The target is the putative competence-damage inducible protein CinA from Malacoplasma.

Target sequence: MNYKEIIINELLKSKLTLGIAESVTGGMIASTFVDVPNASKVFKGGIVAYTDFAKKELLRVNGDTLDKYTAYSANVAREMAKGIRDKLKTDISISVTGHAGPFNNVDINEYRECKAYFCIIIVDKAYDFEITLKDEGKTNNRITIVSKIIEELFKLVYRPDKFNE

Starting nanobody, numbered sequentially rather than by an antibody scheme: QVQLVESGGGLVQAGGSLRLSCAASGFTLSDFDNAWFRRAPGKEREFVAAINWNSDSTFYTDSVKGRFTISRDHAKNTVSLQMNSLRPEDTAVYYCATYDYDTKRAYWGQGTRVTVSA

Predicted complex (target, then binder):
Amino acid sequence: MNYKEIIINELLKSKLTLGIAESVTGGMIASTFVDVPNASKVFKGGIVAYTDFAKKELLRVNGDTLDKYTAYSANVAREMAKGIRDKLKTDISISVTGHAGPFNNVDINEYRECKAYFCIIIVDKAYDFEITLKDEGKTNNRITIVSKIIEELFKLVYRPDKFNE
Amino acid sequence: QVQLVESGGGLVQAGGSLRLSCAASGFTLSDFDNAWFRRAPGKEREFVAAINWNSDSTFYTDSVKGRFTISRDHAKNTVSLQMNSLRPEDTAVYYCATYDYDTKRAYWGQGTRVTVSA
């Protein structure tokens, strides 16, 4: 339940910093972490790169990658994470991009599958993730995406095995 | 020197409850992460629950969520594990542990045995 607090405290003790690049979530990941006491000692900042232009200008996502794979791809998520890491010099860097709704395309009257892609870089190691979303509304899906990102980050930074050596 | 002493183990019927306690001496528990681990017969020691040093935030392994509660009593310098709805699979020796981030070392108690009969 309290993953965000445990994450911040773990990073504090490990002296690791966090940077966040958001698209579909619109700042909700960053907002989650700033609720936590002492977040400013860990969380260096974030960028909301909501458009392809913003991804290129603020995070140096390659235009060729956007052309080839679109913003709804693991490829763009990874470049966004590298972009925020390089810009803020953070030890841990998170990115997210994707499509959380609407599922109905009124122009061609068909359902479209919605997916989110996120990347977590810890120093030089990248972890890529994909979420297939349900037709539960865009706002609910954005909450689901943030919850999954927090859960996966927790799994990567909190290691019960530390008690064993 | 740092010492951790567990108590409260015993024999209990399935569906029953036990409360384990871990008393610390030589240090203040709330300065460190505290955890419970368990070792079932023939198995490796596995994580059960932890409580964070700064926030009292808790984390549980999936098999005990909703049944076990870790807590800390600052005045008594103890960490406890309330175990409800016990199952035979919970039979194990339960160990209290602390983790010191500065030295990167854990300190362990000697364990307390919990046996859950069918």

All structures and outcomes here come from computational prediction, and none has been measured.

Trial 1 makes the swap S55K in the binder's CDR2 loop, where Ser55 only grazes target Glu5 and Asn9. Predicted binding is improved over the start, and the swap is kept. Lys55 rests against target Tyr3, and the binder settles into a different position. Binder Asp33 gains a hydrogen bond to target Tyr158 and leaves the vicinity of target Glu10, while binder Phe59 and Tyr101 reach target Lys155 and Ile6, respectively. Contacts with target Asn9 and Lys13 are given up. The benefit may owe as much to this rearrangement, which separates two negative charges, as to the lysine itself.

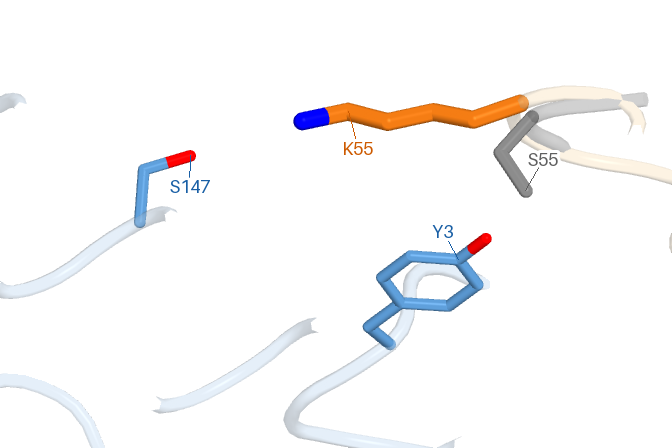
S55K near target Tyr3 and Ser147, with the old binder laid onto the new pose, the old side chain gray, the new one orange and target residues blue. Each close-up shows one of several predicted models, with close polar atoms joined by dashes; some don't hold up in repeat predictions, and the text doesn't count them.

Trial 2 tries W53K. Binder Trp53, also in CDR2, lies against target Met1 and hydrogen bonds to its backbone. The swap is predicted to weaken binding greatly and is dropped. The variant cannot be placed reliably on the target, so there are no new contacts to read. In this design, the broad indole ring may be needed to hold the target's N-terminus.

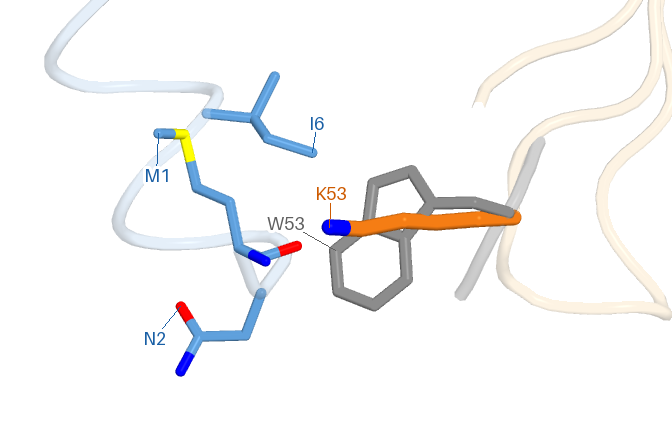
W53K laid onto the earlier design's pose, beside target Met1, Asn2 and Ile6.

Trial 3 turns to CDR3 with Y101G. Binder Tyr101 touches target Met1, Ile6 and Lys162, forming a hydrogen bond with the last. Predicted binding is sharply reduced, and the tyrosine stays. No dependable bound structure emerges. Glycine removes both the ring and its hydroxyl, and probably makes the loop more flexible as well.

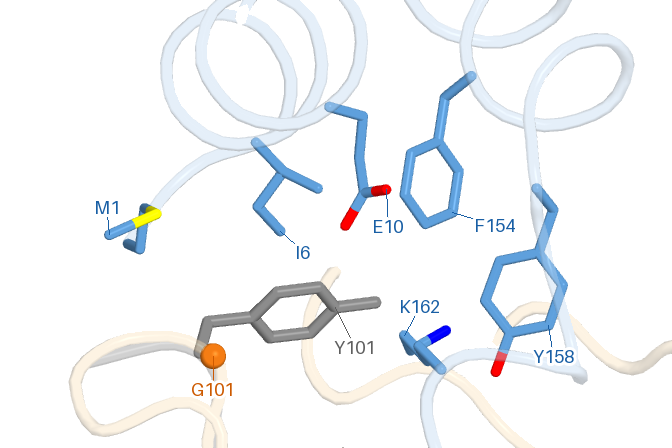
Y101G laid onto the earlier design's pose, with target residues including Met1, Ile6 and Lys162.

Trial 4 combines N52V+S57I+D102W. Binder Asn52 and Ser57 both hydrogen bond to target Tyr3, and Asn52 also touches target Phe154. Binder Asp102, in CDR3, just brushes target Met1. Together the swaps are predicted to strengthen binding, and all three join Lys55 in the best design so far. Val52 keeps the contact with target Phe154, Ile57 spreads across target Tyr3, Glu151 and Lys155, and Trp102 still only skims Met1. Aromatic rings and the carbon stems of charged side chains offer a greasy surface, which may suit nonpolar partners better than polar ones. No single swap can be credited, however.

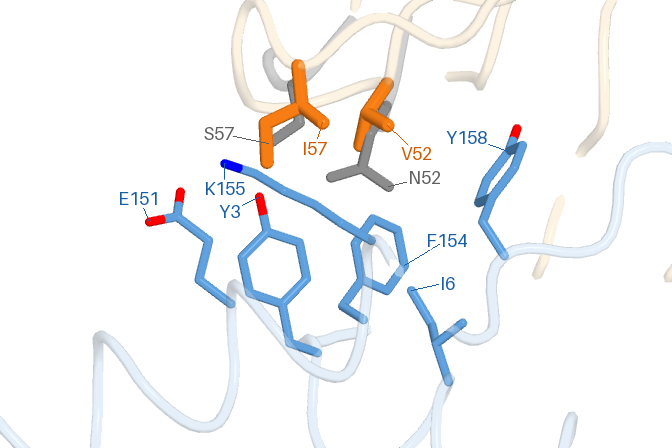
S57I and N52V among target residues including Tyr3, Glu151, Phe154 and Lys155.

Trial 5 is V52I+T98V. Binder Val52 sits against target Phe154, while Thr98 in CDR3 hardly reaches target Phe163. Predicted binding is reduced, so neither swap is kept. Ile52 touches target Tyr158 as well as Phe154, and Val98 remains peripheral. Meanwhile binder Asp33 stops packing against target Tyr158, and binder Lys55 loses a salt bridge to target Glu151. The larger isoleucine may nudge its neighbours aside, though the other swap could also contribute.

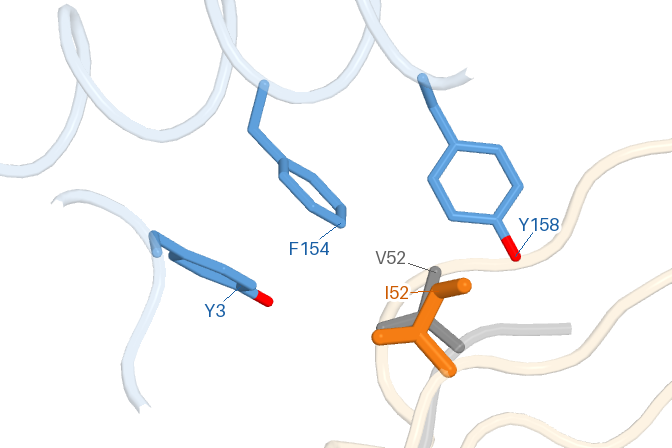
V52I beside target Tyr3, Phe154 and Tyr158.

Trial 6 makes the CDR1 swap D33K. Binder Asp33 lies against target Tyr158, hydrogen bonds to it and forms a salt bridge with target Lys162. This swap is predicted to weaken binding severely and is discarded. The binder's placement becomes uncertain. Lysine probably disrupts the bond to the tyrosine, and it would bring a positive charge toward target Lys162.

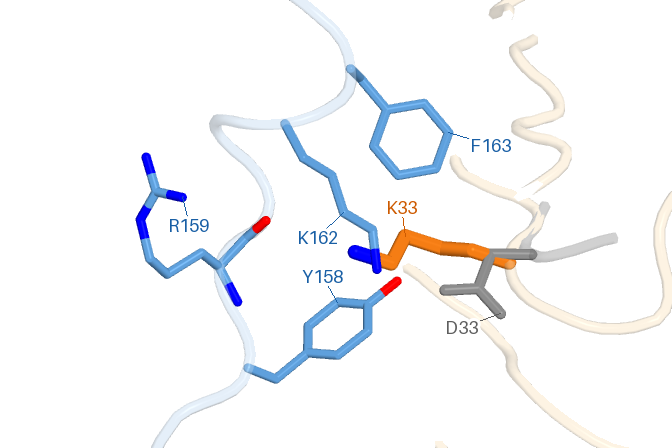
D33K laid onto the earlier design's pose, near target Tyr158, Arg159, Lys162 and Phe163.

Trial 7 brings together K55T+Y99R+W102T. Binder Lys55 touches target Tyr3 and pairs with target Glu151. In CDR3, Tyr99 leans on target Lys162 and Phe163, and Trp102 grazes target Met1. Predicted binding is greatly reduced, and the best design so far stands. With no trustworthy complex to inspect, the cause is open. Losing the salt bridge and placing arginine near a target lysine are both candidates.

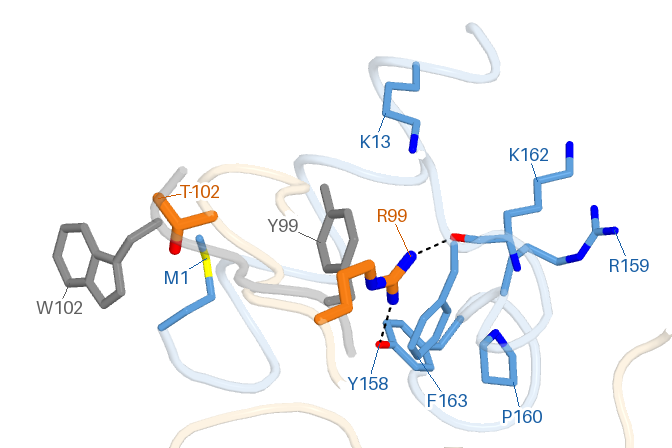
Y99R and W102T with target residues including Met1, Lys162 and Phe163.

Trial 8 pairs W53K+Y99R. Binder Trp53 now contacts target Met1 and Ile6, and Tyr99 still meets target Lys162 and Phe163. Predicted binding is essentially unchanged, and the pair is not adopted. Lys53 retains only Met1, and Arg99 only Phe163. The binder shifts, bringing its Phe47, Ala50 and Val52 onto target Asp161, Pro160 and Met1, respectively. In exchange, binder Asp33 loses its packing with target Tyr158 and its salt bridge, and binder Arg45 loses a hydrogen bond to target Asn164. Gains and losses appear to cancel. Both swaps featured earlier in much poorer variants, which suggests that their surroundings matter.

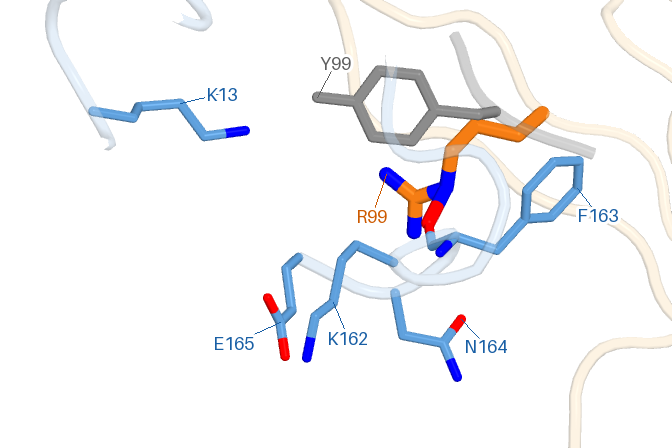
Y99R near target Lys13, Lys162, Phe163, Asn164 and Glu165.

Trial 9 tests A50S+V52L+Y99F. Binder Ala50 in CDR2 touches target Tyr158, Val52 meets target Phe154, and Tyr99 lies along target Lys162 and Phe163. The set is predicted to weaken binding by a wide margin and is left behind. No clear binding arrangement is found. Leucine may crowd position 52, as isoleucine perhaps does, but its effect cannot be separated from adding a hydroxyl at 50 and removing one at 99.

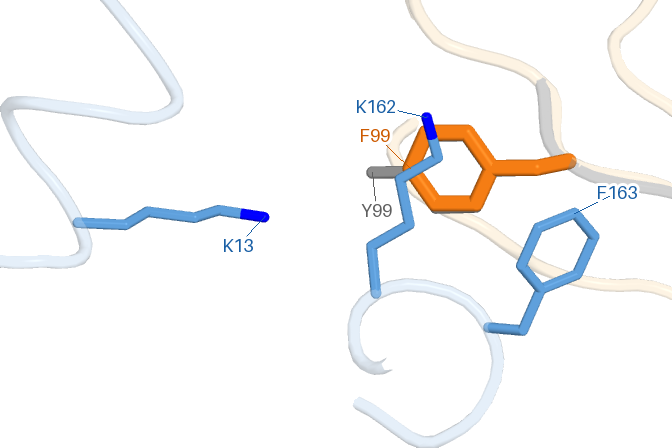
Y99F laid onto the earlier design's pose, beside target Lys13, Lys162 and Phe163.

Trial 10 pairs W53K+Y99L, again replacing the binder's tryptophan on target Met1 and Ile6 and its tyrosine on target Lys162 and Phe163. Predicted binding is improved, making this the best design so far. Lys53 touches Met1, and Leu99 rests on Phe163. The binder moves so that its framework Phe47 meets target Asp161, and its Ala50 and Phe59 meet target Pro160. It gives up the Asp33 salt bridge, the Arg45 hydrogen bond and the contact between its Ala35 and target Phe163. This variant differs from that of trial 8 only at position 99, so leucine is favored over arginine here, plausibly because a compact hydrocarbon suits the phenylalanine ring.

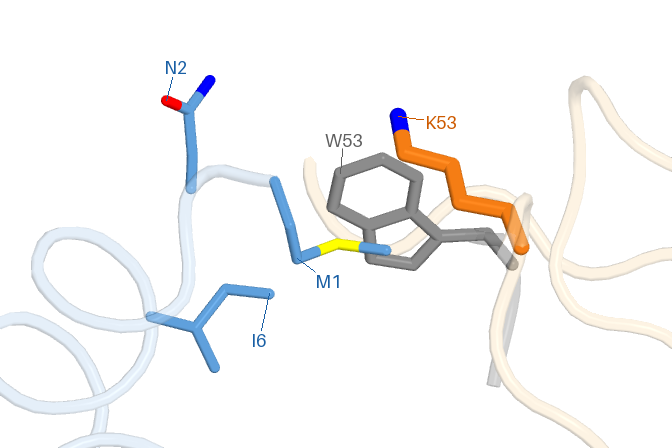
W53K beside target Met1, Asn2 and Ile6.

Trial 11 applies D33L+I57V+Y101F. Binder Asp33 hydrogen bonds to target Tyr158, and Ile57 covers target Tyr3, Glu151, Phe154 and Lys155. Binder Tyr101 now lies against target Ile6, Asn9, Glu10 and Tyr158, with hydrogen bonds to Asn9 and Glu10. Predicted binding is much reduced, and the swaps are rejected. The variant has no reliable position on the target. Two of the swaps remove hydrogen-bonding groups, so a likely reading is that this part of the interface needs polar partners, although shortening Ile57 may add to the cost.

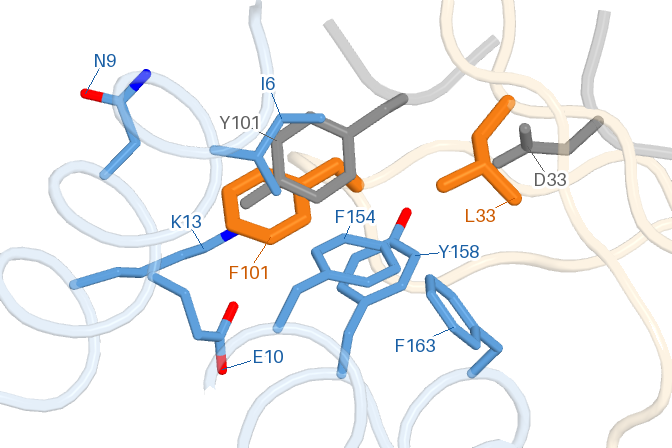
Y101F and D33L with target residues including Ile6, Asn9, Glu10 and Tyr158.

Trial 12 alters CDR2 with K53R+I57V+F59I. Binder Lys53 touches target Met1, Ile57 covers the patch around target Tyr3 and Phe154, and Phe59 spans target Lys155, Tyr158 and Pro160. The combination is predicted to weaken binding and is not carried forward. Arg53 still meets Met1, but Val57 no longer reaches target Phe154, and Ile59 loses target Lys155. The two smaller side chains seem to leave the target's helix less well covered.

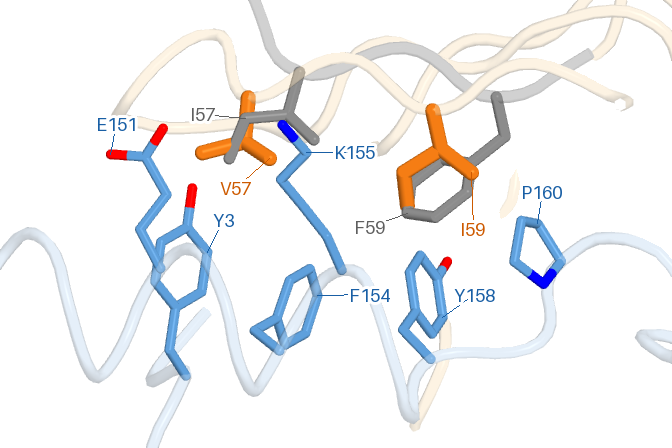
I57V and F59I against target Tyr3, Glu151, Phe154, Lys155, Tyr158 and Pro160.

Trial 13 is I57S+F59L+A106Y. Binder Ile57 and Phe59 together cover target Tyr3 and the surface from Glu151 to Pro160, while Ala106 in CDR3 has only glancing contact with target Phe163. Predicted binding is heavily reduced, leaving the best design so far in place. The modelled complex is too uncertain to interpret. Lost packing at 57 and 59 would agree with trial 12, though a bulky tyrosine at 106 could also interfere.

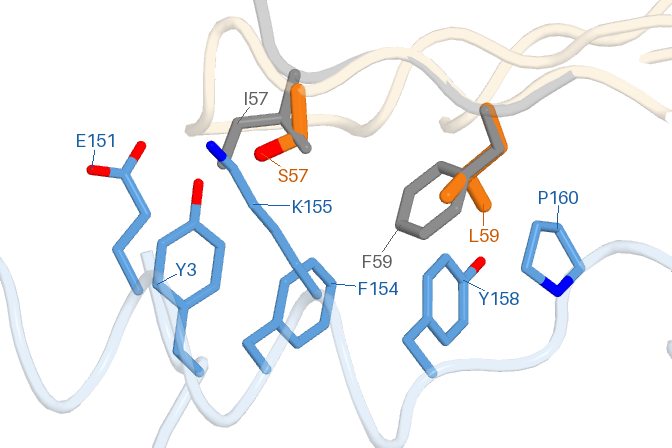
F59L and I57S laid onto the earlier design's pose, with target residues including Tyr3, Phe154, Lys155 and Tyr158.

Trial 14 introduces I57H+D100R+R105L. Binder Ile57 occupies its patch on target Tyr3, Glu151, Phe154 and Lys155, whereas Asp100 and Arg105 in CDR3 scarcely meet target Phe163. These swaps are predicted to weaken binding greatly, and none is retained. No convincing complex results. The more polar histidine may fit the patch poorly, and the two charge changes could reshape CDR3 despite their minimal contact with the target.

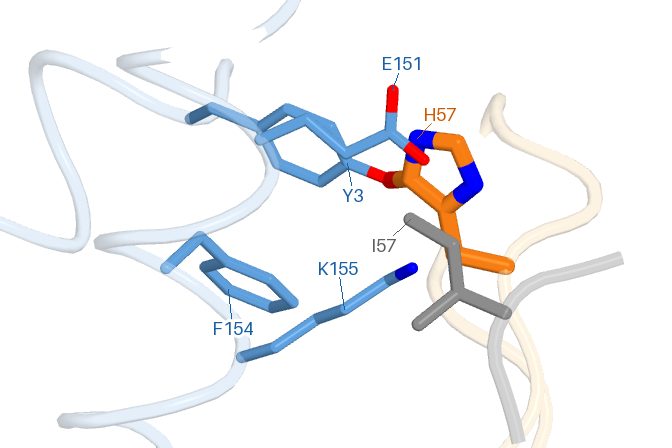
I57H beside target Tyr3, Glu151, Phe154 and Lys155.

Trial 15 tries N54E+L99Y+A106Y. Binder Asn54 in CDR2 has no consistent target partner, Leu99 rests on target Phe163, and Ala106 grazes that same ring. Predicted binding is steeply reduced, and the set is dropped. There is no reliable structure to explain why. Tyrosine at 99 is accommodated in earlier designs, so crowding by a second tyrosine, or the new charge at 54, may be involved.

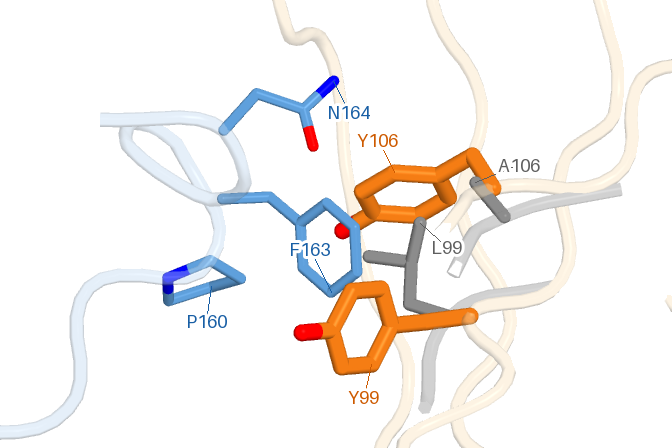
A106Y and L99Y laid onto the earlier design's pose, near target Pro160, Phe163 and Asn164.

Trial 16 makes the single swap V52R, where binder Val52 touches target Met1 and Phe154. It is predicted to weaken binding drastically, so valine stays. The binder finds no well-defined placement. A long, charged side chain probably fits badly in this nonpolar space, consistent with the poorer results for variants carrying the larger isoleucine or leucine.

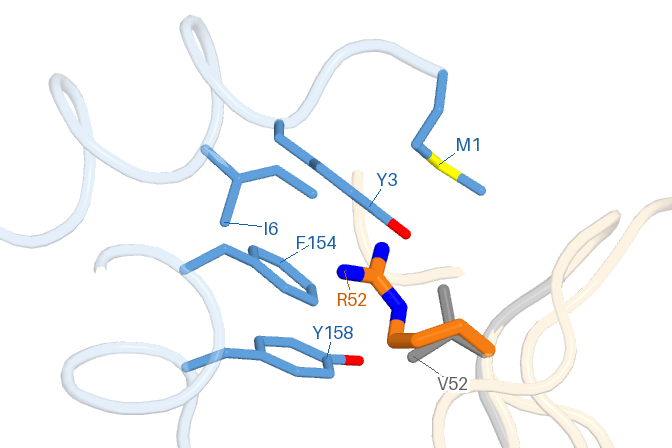
V52R laid onto the earlier design's pose, among target Met1, Tyr3, Ile6, Phe154 and Tyr158.

The best design overall is that of trial 10, which carries N52V+W53K+S55K+S57I+Y99L+D102W. Its predicted binding is greatly improved over the start, and its interface is modelled with moderate confidence.

Final sequence: QVQLVESGGGLVQAGGSLRLSCAASGFTLSDFDNAWFRRAPGKEREFVAAIVKNKDITFYTDSVKGRFTISRDHAKNTVSLQMNSLRPEDTAVYYCATLDYWTKRAYWGQGTRVTVSA

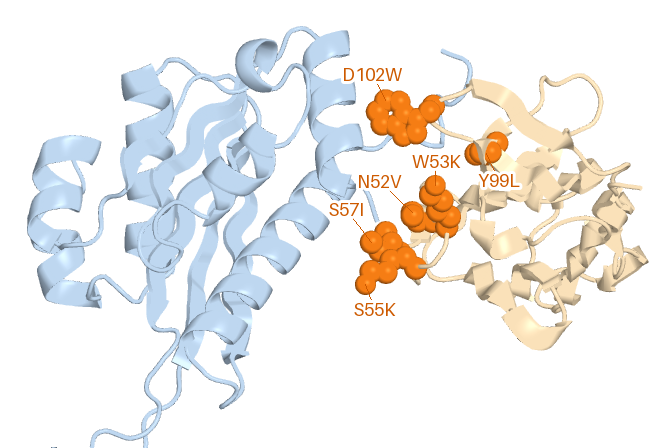
The whole final complex, with the target pale blue, the binder pale orange and the side chains that differ from the start as orange spheres.

The predictions favor a binder that lays well-sized nonpolar side chains across the target's N-terminal residues and the helix and loop near its C-terminus. In CDR2, that means a small valine at 52 against target Met1 and Phe154, isoleucine at 57 across target Tyr3, Glu151, Phe154 and Lys155, and phenylalanine at 59 over target Lys155, Tyr158 and Pro160. Binder Phe47 and Ala50 extend the cover around target Pro160, and leucine suits position 99 against target Phe163. Binder Trp102 ends up against target Glu5, Ile6 and Asn9, though its contribution is never isolated. Lysine is favored over serine at 55 in the starting design, while lysine at 53 is tolerated only alongside other swaps.

The predictions also favor keeping two polar anchors: binder Asp33, bonded to target Tyr158, and binder Tyr101, bonded to target Asn9 and Glu10. They argue against reversing the charge at 33, stripping the side chain from 101 or putting arginine at 52. Less firmly, because those swaps come in groups, they also disfavor larger hydrocarbons at 52, smaller or more polar residues at 57, smaller ones at 59 and a bulky ring at 106.